The target is the probable endolytic peptidoglycan transglycosylase RlpA from Verrucomicrobiae.

Target sequence: MKYGMAILSGLASALFVAGCDTLGEEPVSLPHGLNHIGMSHSGQTETGEMSYYSVKTNGGSQTASGEKLTNDGHTAAHRTLPFGTKVEVTNLRNNRTAVVRINDRGPFISGRIIDVSIGVAKKLDFVGNGVAPCRIEVLTSN

Starting minibinder: MKEYKAYNKKTKQIFKIRIIKEKDAPEYGQPNFPTPKQLKEYMKEYPELILFDKNGNEISPDEVKE

All structures and outcomes here are computed predictions, and none has been tested experimentally.

## Variant 1

G29T/P31I alters a binder loop where G29 grazes target S51, Y52, R112 and D115, and P31 has no lasting contact. Predicted binding hardly changes, so the starting design remains the current lead. Both new residues only skim the target, probably burying little extra surface.

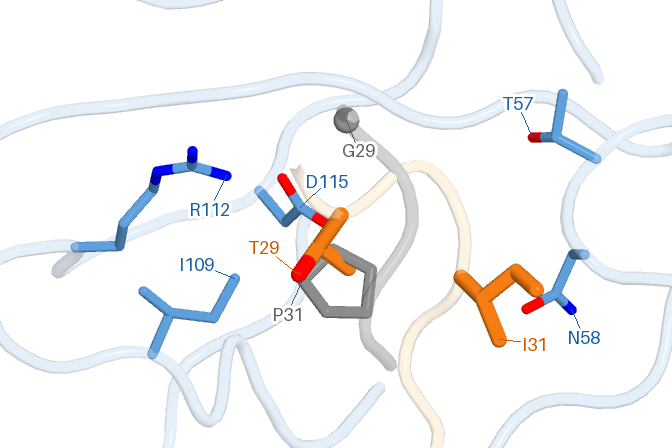
P31I/G29T near target T57, N58, I109 and R112, with the old binder overlaid on the new pose (old side chains gray, new orange, target residues blue). These views use one predicted model apiece and draw its polar contacts as dashes; the discussion ignores those that don't recur across predictions.

## Variant 2

Q30M/N32V/P34Y changes the same loop. Q30 hydrogen-bonds to target T57 and the Y52 backbone and rests on Y53; N32 bonds to target D115; P34 lies against target F108. This variant is expected to be a much weaker binder. It cannot be placed reliably, so lost hydrogen bonding is only a possible cause.

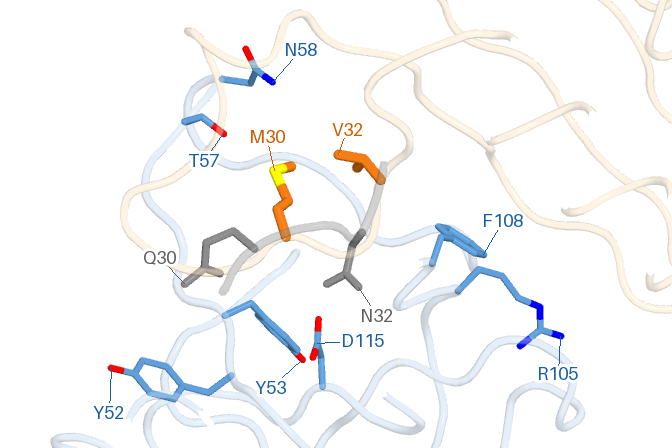
Q30M/N32V with target Y52, Y53, T57 and D115.

## Variant 3

In T11N/R18K/F33K, the outgoing T11 brushes target P82, R18 brushes target S61 and Q62, and F33 leans on target N58. The result is expected to be a stronger binder and becomes the current lead. K18 hydrogen-bonds to target Q62, and K33 to the target N58 backbone. Binder Q13 gains a bond to target R105 and P31 settles on target Y53, although N32 leaves target D115. Lysine may suit these polar surroundings, but no substitution is isolated.

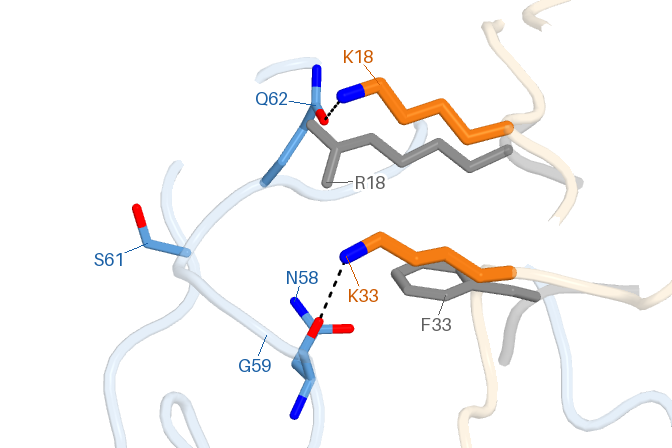
F33K/R18K beside target N58, G59, S61 and Q62.

## Variant 4

Q13A/Y46D replaces Y46, which rests on target T80, and Q13, which covers target P82 and F83 and hydrogen-bonds to the target's F83 backbone and R105. A weaker binder is expected. A13 scarcely reaches the target, D46 makes no lasting contact, and binder F15 shifts from target F83 to F108. The shorter side chains probably leave this patch poorly covered.

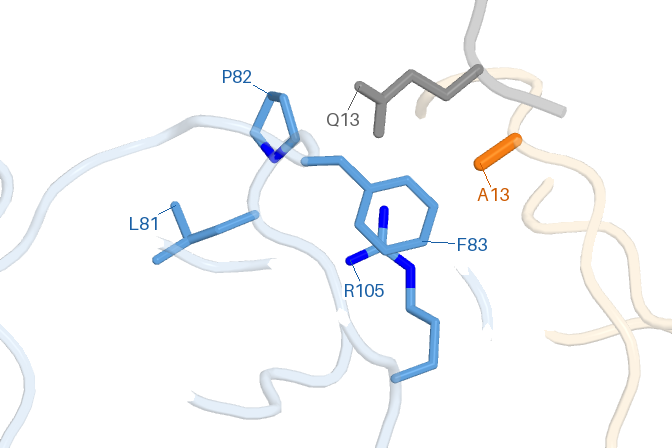
Q13A with target L81, P82, F83 and R105.

## Variant 5

N11M/P31F/P34L involves light contacts from N11 to target T80, P82 and R105, and firmer ones from P31 to target Y53 and D115 and from P34 to target F108. The expectation is a far weaker binder. No dependable pose emerges. Replacing both prolines might loosen the loop, or phenylalanine might not fit at 31, but the effects cannot be separated.

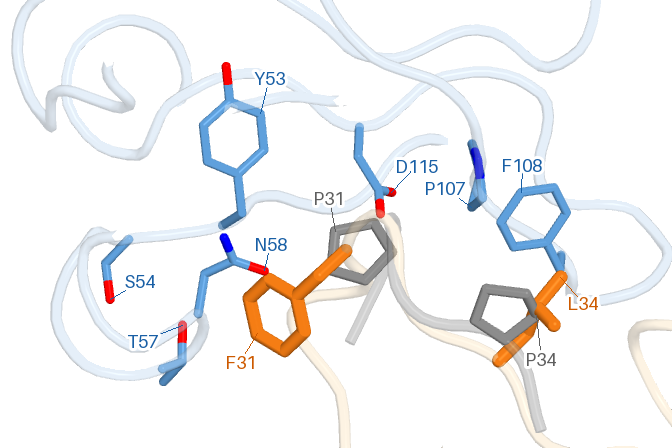
P31F/P34L near target Y53, P107, F108 and D115.

## Variant 6

E45G/Y46F changes a helix residue that grazes target R79 and the tyrosine lying on target T80. This is expected to be a weaker binder. F46 lies against target R79 and T80, while G45 has no regular partner. Since the ring's packing survives, glycine destabilizing the helix is plausible, though the missing hydroxyl could also matter.

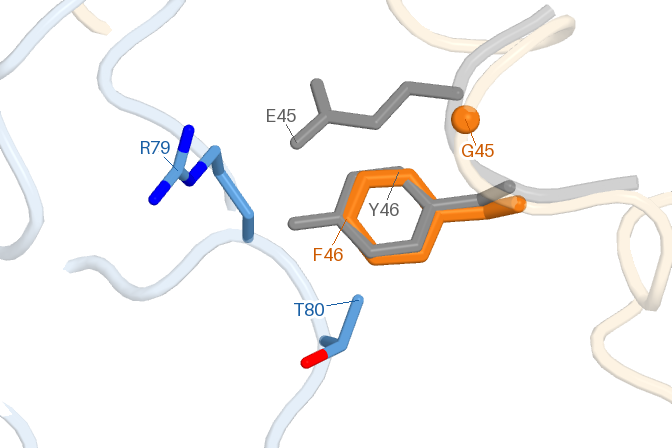
Y46F/E45G beside target R79 and T80.

## Variant 7

N32K/K33N swaps neighbors: N32 hydrogen-bonds to target D104, and K33 to the target N58 backbone. The swap is expected to give a much weaker binder. Its bound arrangement is uncertain. With net charge unchanged, the placement of each side chain appears to be what counts.

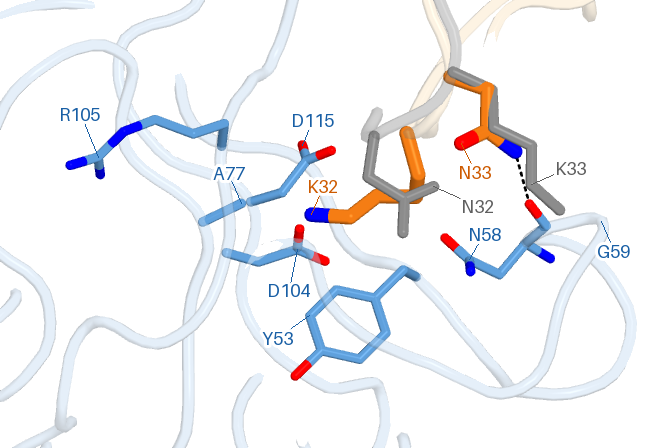
N32K/K33N among target N58, D104, R105 and D115.

## Variant 8

In Y28S/P34L/Y42V, the old Y28 has no persistent contact and P34 touches target F108. Y42 lies against target R79 and F108 and bonds to the R79 backbone. A far weaker binder is expected. The model finds no trustworthy placement. Losing the ring at 42 is a reasonable suspect, as valine is short and less favorable in helices.

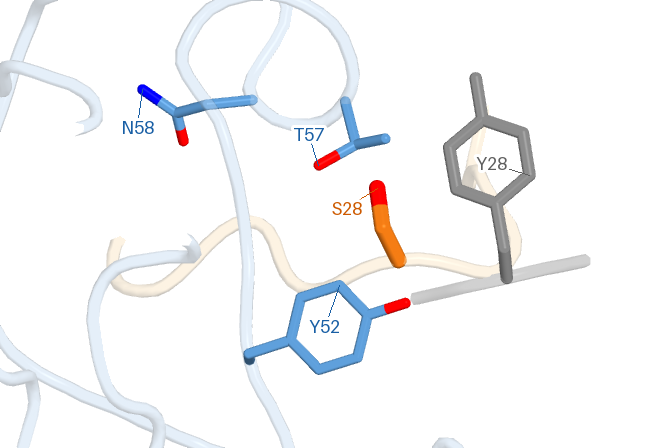
Y28S near target Y52, T57 and N58, with the variant overlaid on the earlier pose.

## Variant 9

K5S/N11T/K18R replaces K5, which lacks a target partner, N11, which skims the area around target P82, and K18, which bonds to target Q62. Expected binding is about the same, and the current lead stays. T11 rests on target P82 and R18 on target Q62, so modest packing may offset the lost hydrogen bond.

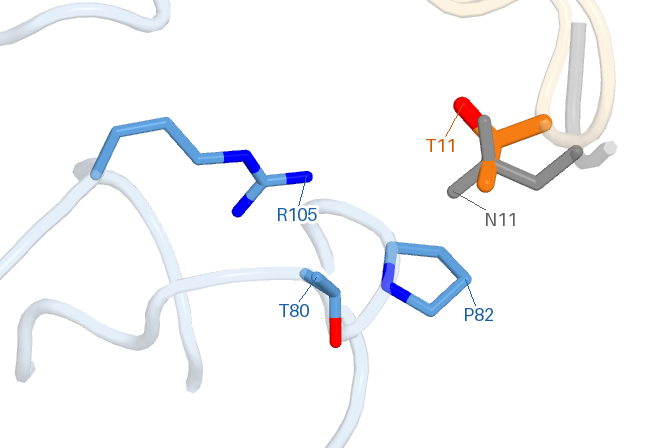
N11T with target T80, P82 and R105.

## Variant 10

N8D/Y28F changes residues that have no persistent target contact in the current lead. The variant is expected to be a stronger binder, and both substitutions are kept. D8 forms a salt bridge with target R105, F28 settles against target S51 and G130, and N11 gains a bond to the target T80 backbone. Charge pairing may help, as may a ring that can pack without burying a hydroxyl.

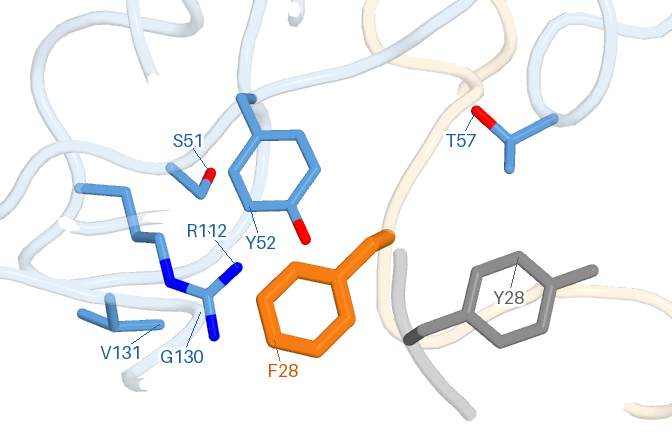
Y28F near target S51, Y52, G130 and V131.

## Variant 11

Q13L/I14V/N32L alters Q13, hydrogen-bonded to target F83 and R105; I14, which brushes target F83; and N32, bonded to target D104 and, backbone to backbone, R105. It is expected to be a much weaker binder. There is no reliable pose to inspect, but leucine cannot supply either amide's side-chain hydrogen bonds, a likely cost.

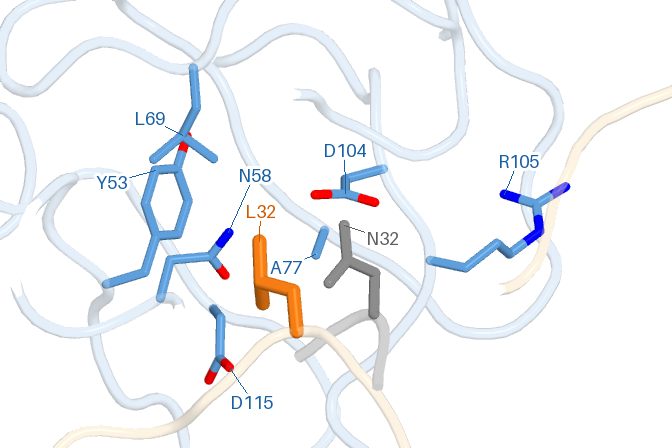
N32L among target Y53, A77, D104, R105 and D115.

## Variant 12

D8N/N11T/F28Y acts where D8 pairs with target R105, N11 bonds to the target T80 backbone, and F28 meets target S51 and G130. The expected result is a weaker binder. The salt bridge and that hydrogen bond disappear, and Y28 keeps only target G130. These losses undo the contacts gained in variant 10 and plausibly explain the decline.

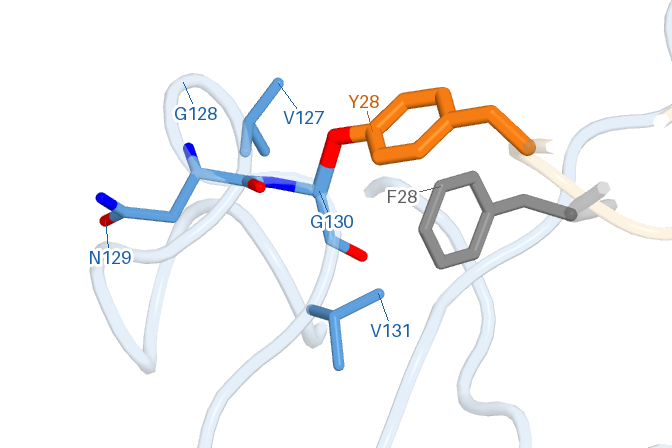
F28Y near target N129, G130 and V131, with the old binder overlaid on the new pose.

## Variant 13

Before G29Q/N32H/Y42W, G29 skims the target around Y52 and T57, N32 bonds to target D104 and R105, and Y42 covers target R79 and F108. The combination is expected to be a weaker binder. H32 moves to target Y53, A77 and D115, W42 keeps tyrosine's contacts and adds target R105, and Q29 touches only lightly. The contacts give no clear explanation, though extra bulk may strain the loop.

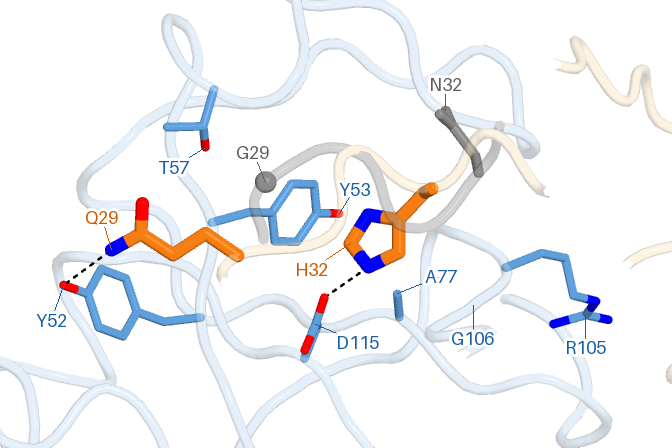
N32H/G29Q with target Y52, Y53, T57, A77 and D115.

## Variant 14

F15Y/E27D/F28Q affects F15, seated on target A64, F83 and R105; E27, grazing target I109 and R112; and F28, against target S51 and G130. A weaker binder is expected. Y15 keeps the same partners, but D27 and Q28 disengage. Lost ring packing at 28 seems the simplest explanation, without excluding a cost for the hydroxyl at 15.

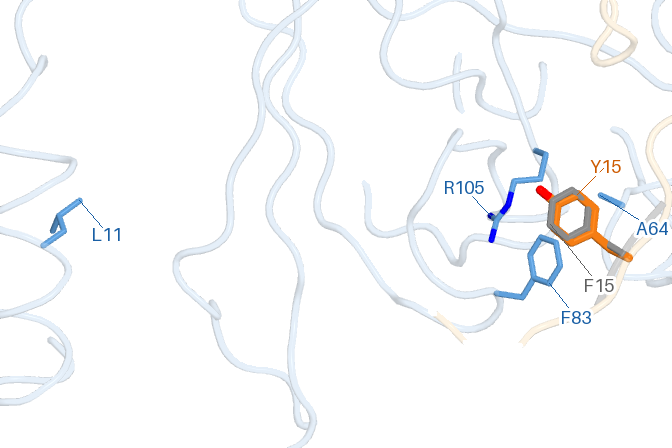
F15Y beside target A64, F83 and R105.

## Variant 15

K16I/P34L/E48Q replaces K16, just touching target A64, P34, lying on target F108, and E48, which has no regular partner. This variant is expected to be a stronger binder and takes over as the current lead. I16 makes a backbone-to-backbone hydrogen bond with target A64, perhaps because β-branched isoleucine favors strand geometry. L34 retains target F108, and Q48 stays free.

Binder E45 now packs against target R79 and Y46 bonds to target R105, while D8 loses its salt bridge and N11 its bond to target T80. P34L also appears in variants 5 and 8, a reminder that a poor combination need not condemn every member.

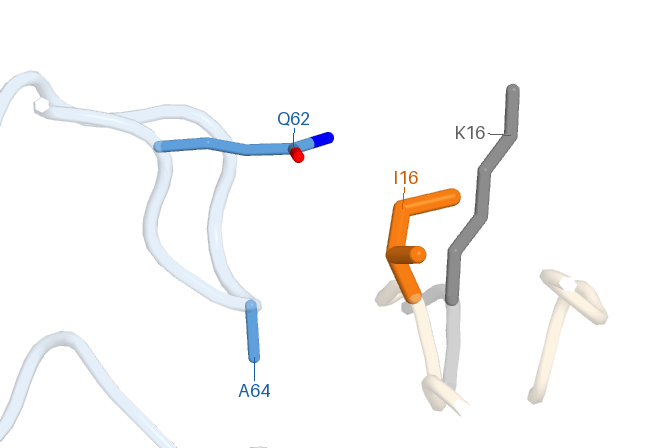
K16I with target Q62 and A64.

## Variant 16

F28Y/L34M changes the ring on target S51, Y52 and G130 and the leucine on target F108. The pair is expected to make a weaker binder. M34 still meets target F108, but Y28 trades its packing for a backbone hydrogen bond to target R112. Together with variants 10 and 12, this suggests the hydroxyl hinders seating of the ring.

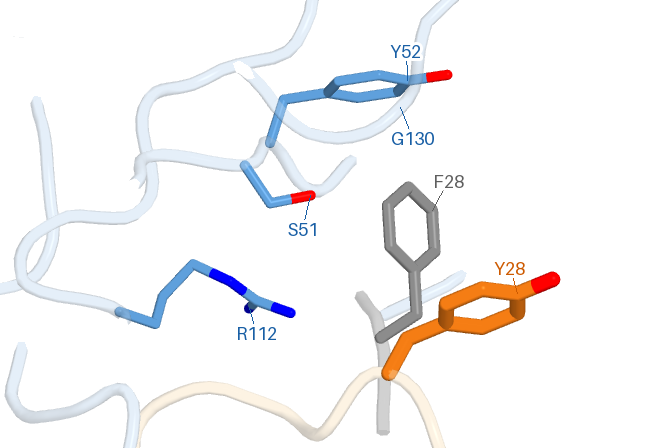
F28Y among target S51, Y52, R112 and G130.

## Variant 17

F15G/P31M replaces F15, on target A64, F83 and R105, and P31, nestled among target Y53, A77, G106, P107 and D115. A much weaker binder is expected. M31 still packs broadly and adds a backbone bond to target N58, whereas G15 hardly reaches its partners. Removing the ring and putting glycine in a strand probably does much of the damage.

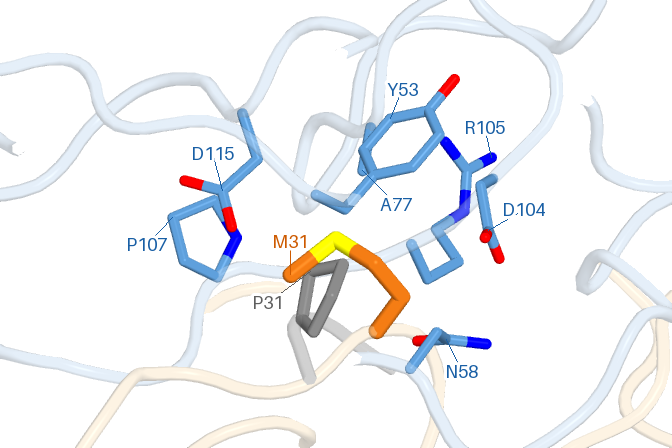
P31M with target Y53, N58, A77, P107 and D115.

## Variant 18

I16L/K18F/Y42F changes residues that hydrogen-bond to the target's A64 backbone, Q62 and R79 backbone, respectively. The variant is expected to bind about equally well and is not adopted. L16 keeps the backbone bond, F18 lies on target Q62 and T63, and F42 still covers target R79 and F108. Binder E45 loses a salt bridge to target R79, while N32 exchanges its bond to target R105 for bonds to target Q62 and D104. Gains may balance losses, and the hydroxyl at 42 looks dispensable here.

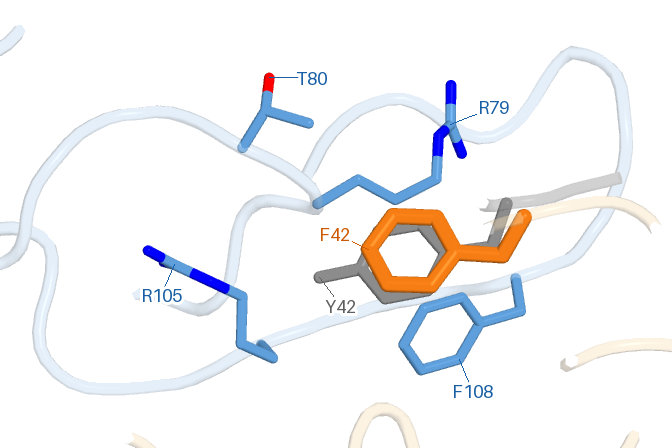
Y42F beside target R79, T80, R105 and F108.

## What the predictions favor

The best design is variant 15, carrying N8D/T11N/K16I/R18K/Y28F/F33K/P34L/E48Q. It is expected to be a much stronger binder than the starting design, and its interface is confidently modelled.

Final sequence: MKEYKAYDKKNKQIFIIKIIKEKDAPEFGQPNKLTPKQLKEYMKEYPQLILFDKNGNEISPDEVKE

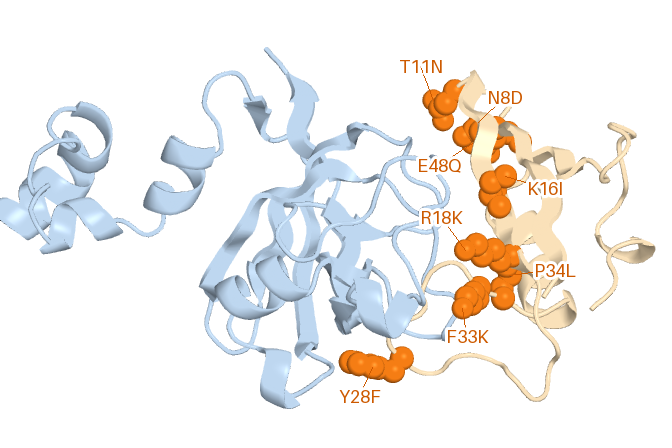
The final complex, with the target pale blue, the binder pale orange and side chains that differ from the start as orange spheres.

Because substitutions always come in groups, preferences at single positions are inferences. Along the binder's strand, the predictions favor glutamine at 13 against target P82 and F83, phenylalanine at 15 on target A64, F83 and R105, and an aliphatic residue at 16 whose backbone pairs with target A64. Binder positions 11 and 18 appear more permissive.

In the binder's loop, they favor phenylalanine at 28 against target S51, Y52 and G130, proline at 31 beside target Y53, asparagine at 32 near target R105, and leucine at 34 on target F108. In and just after the helix, they favor tyrosine or phenylalanine at 42 across target R79 and F108, glutamate at 45 to pair with target R79, and tyrosine at 46 for target T80 and R105.

The predictions argue against stripping the binder's rings at 15, 42 or 46, adding polarity at 28, putting glycine in the strand or helix, and trading the amides at 13, 30 and 32 for hydrophobic groups. Binder N32 deserves particular care, since every variant that replaces it is expected to be a weaker binder.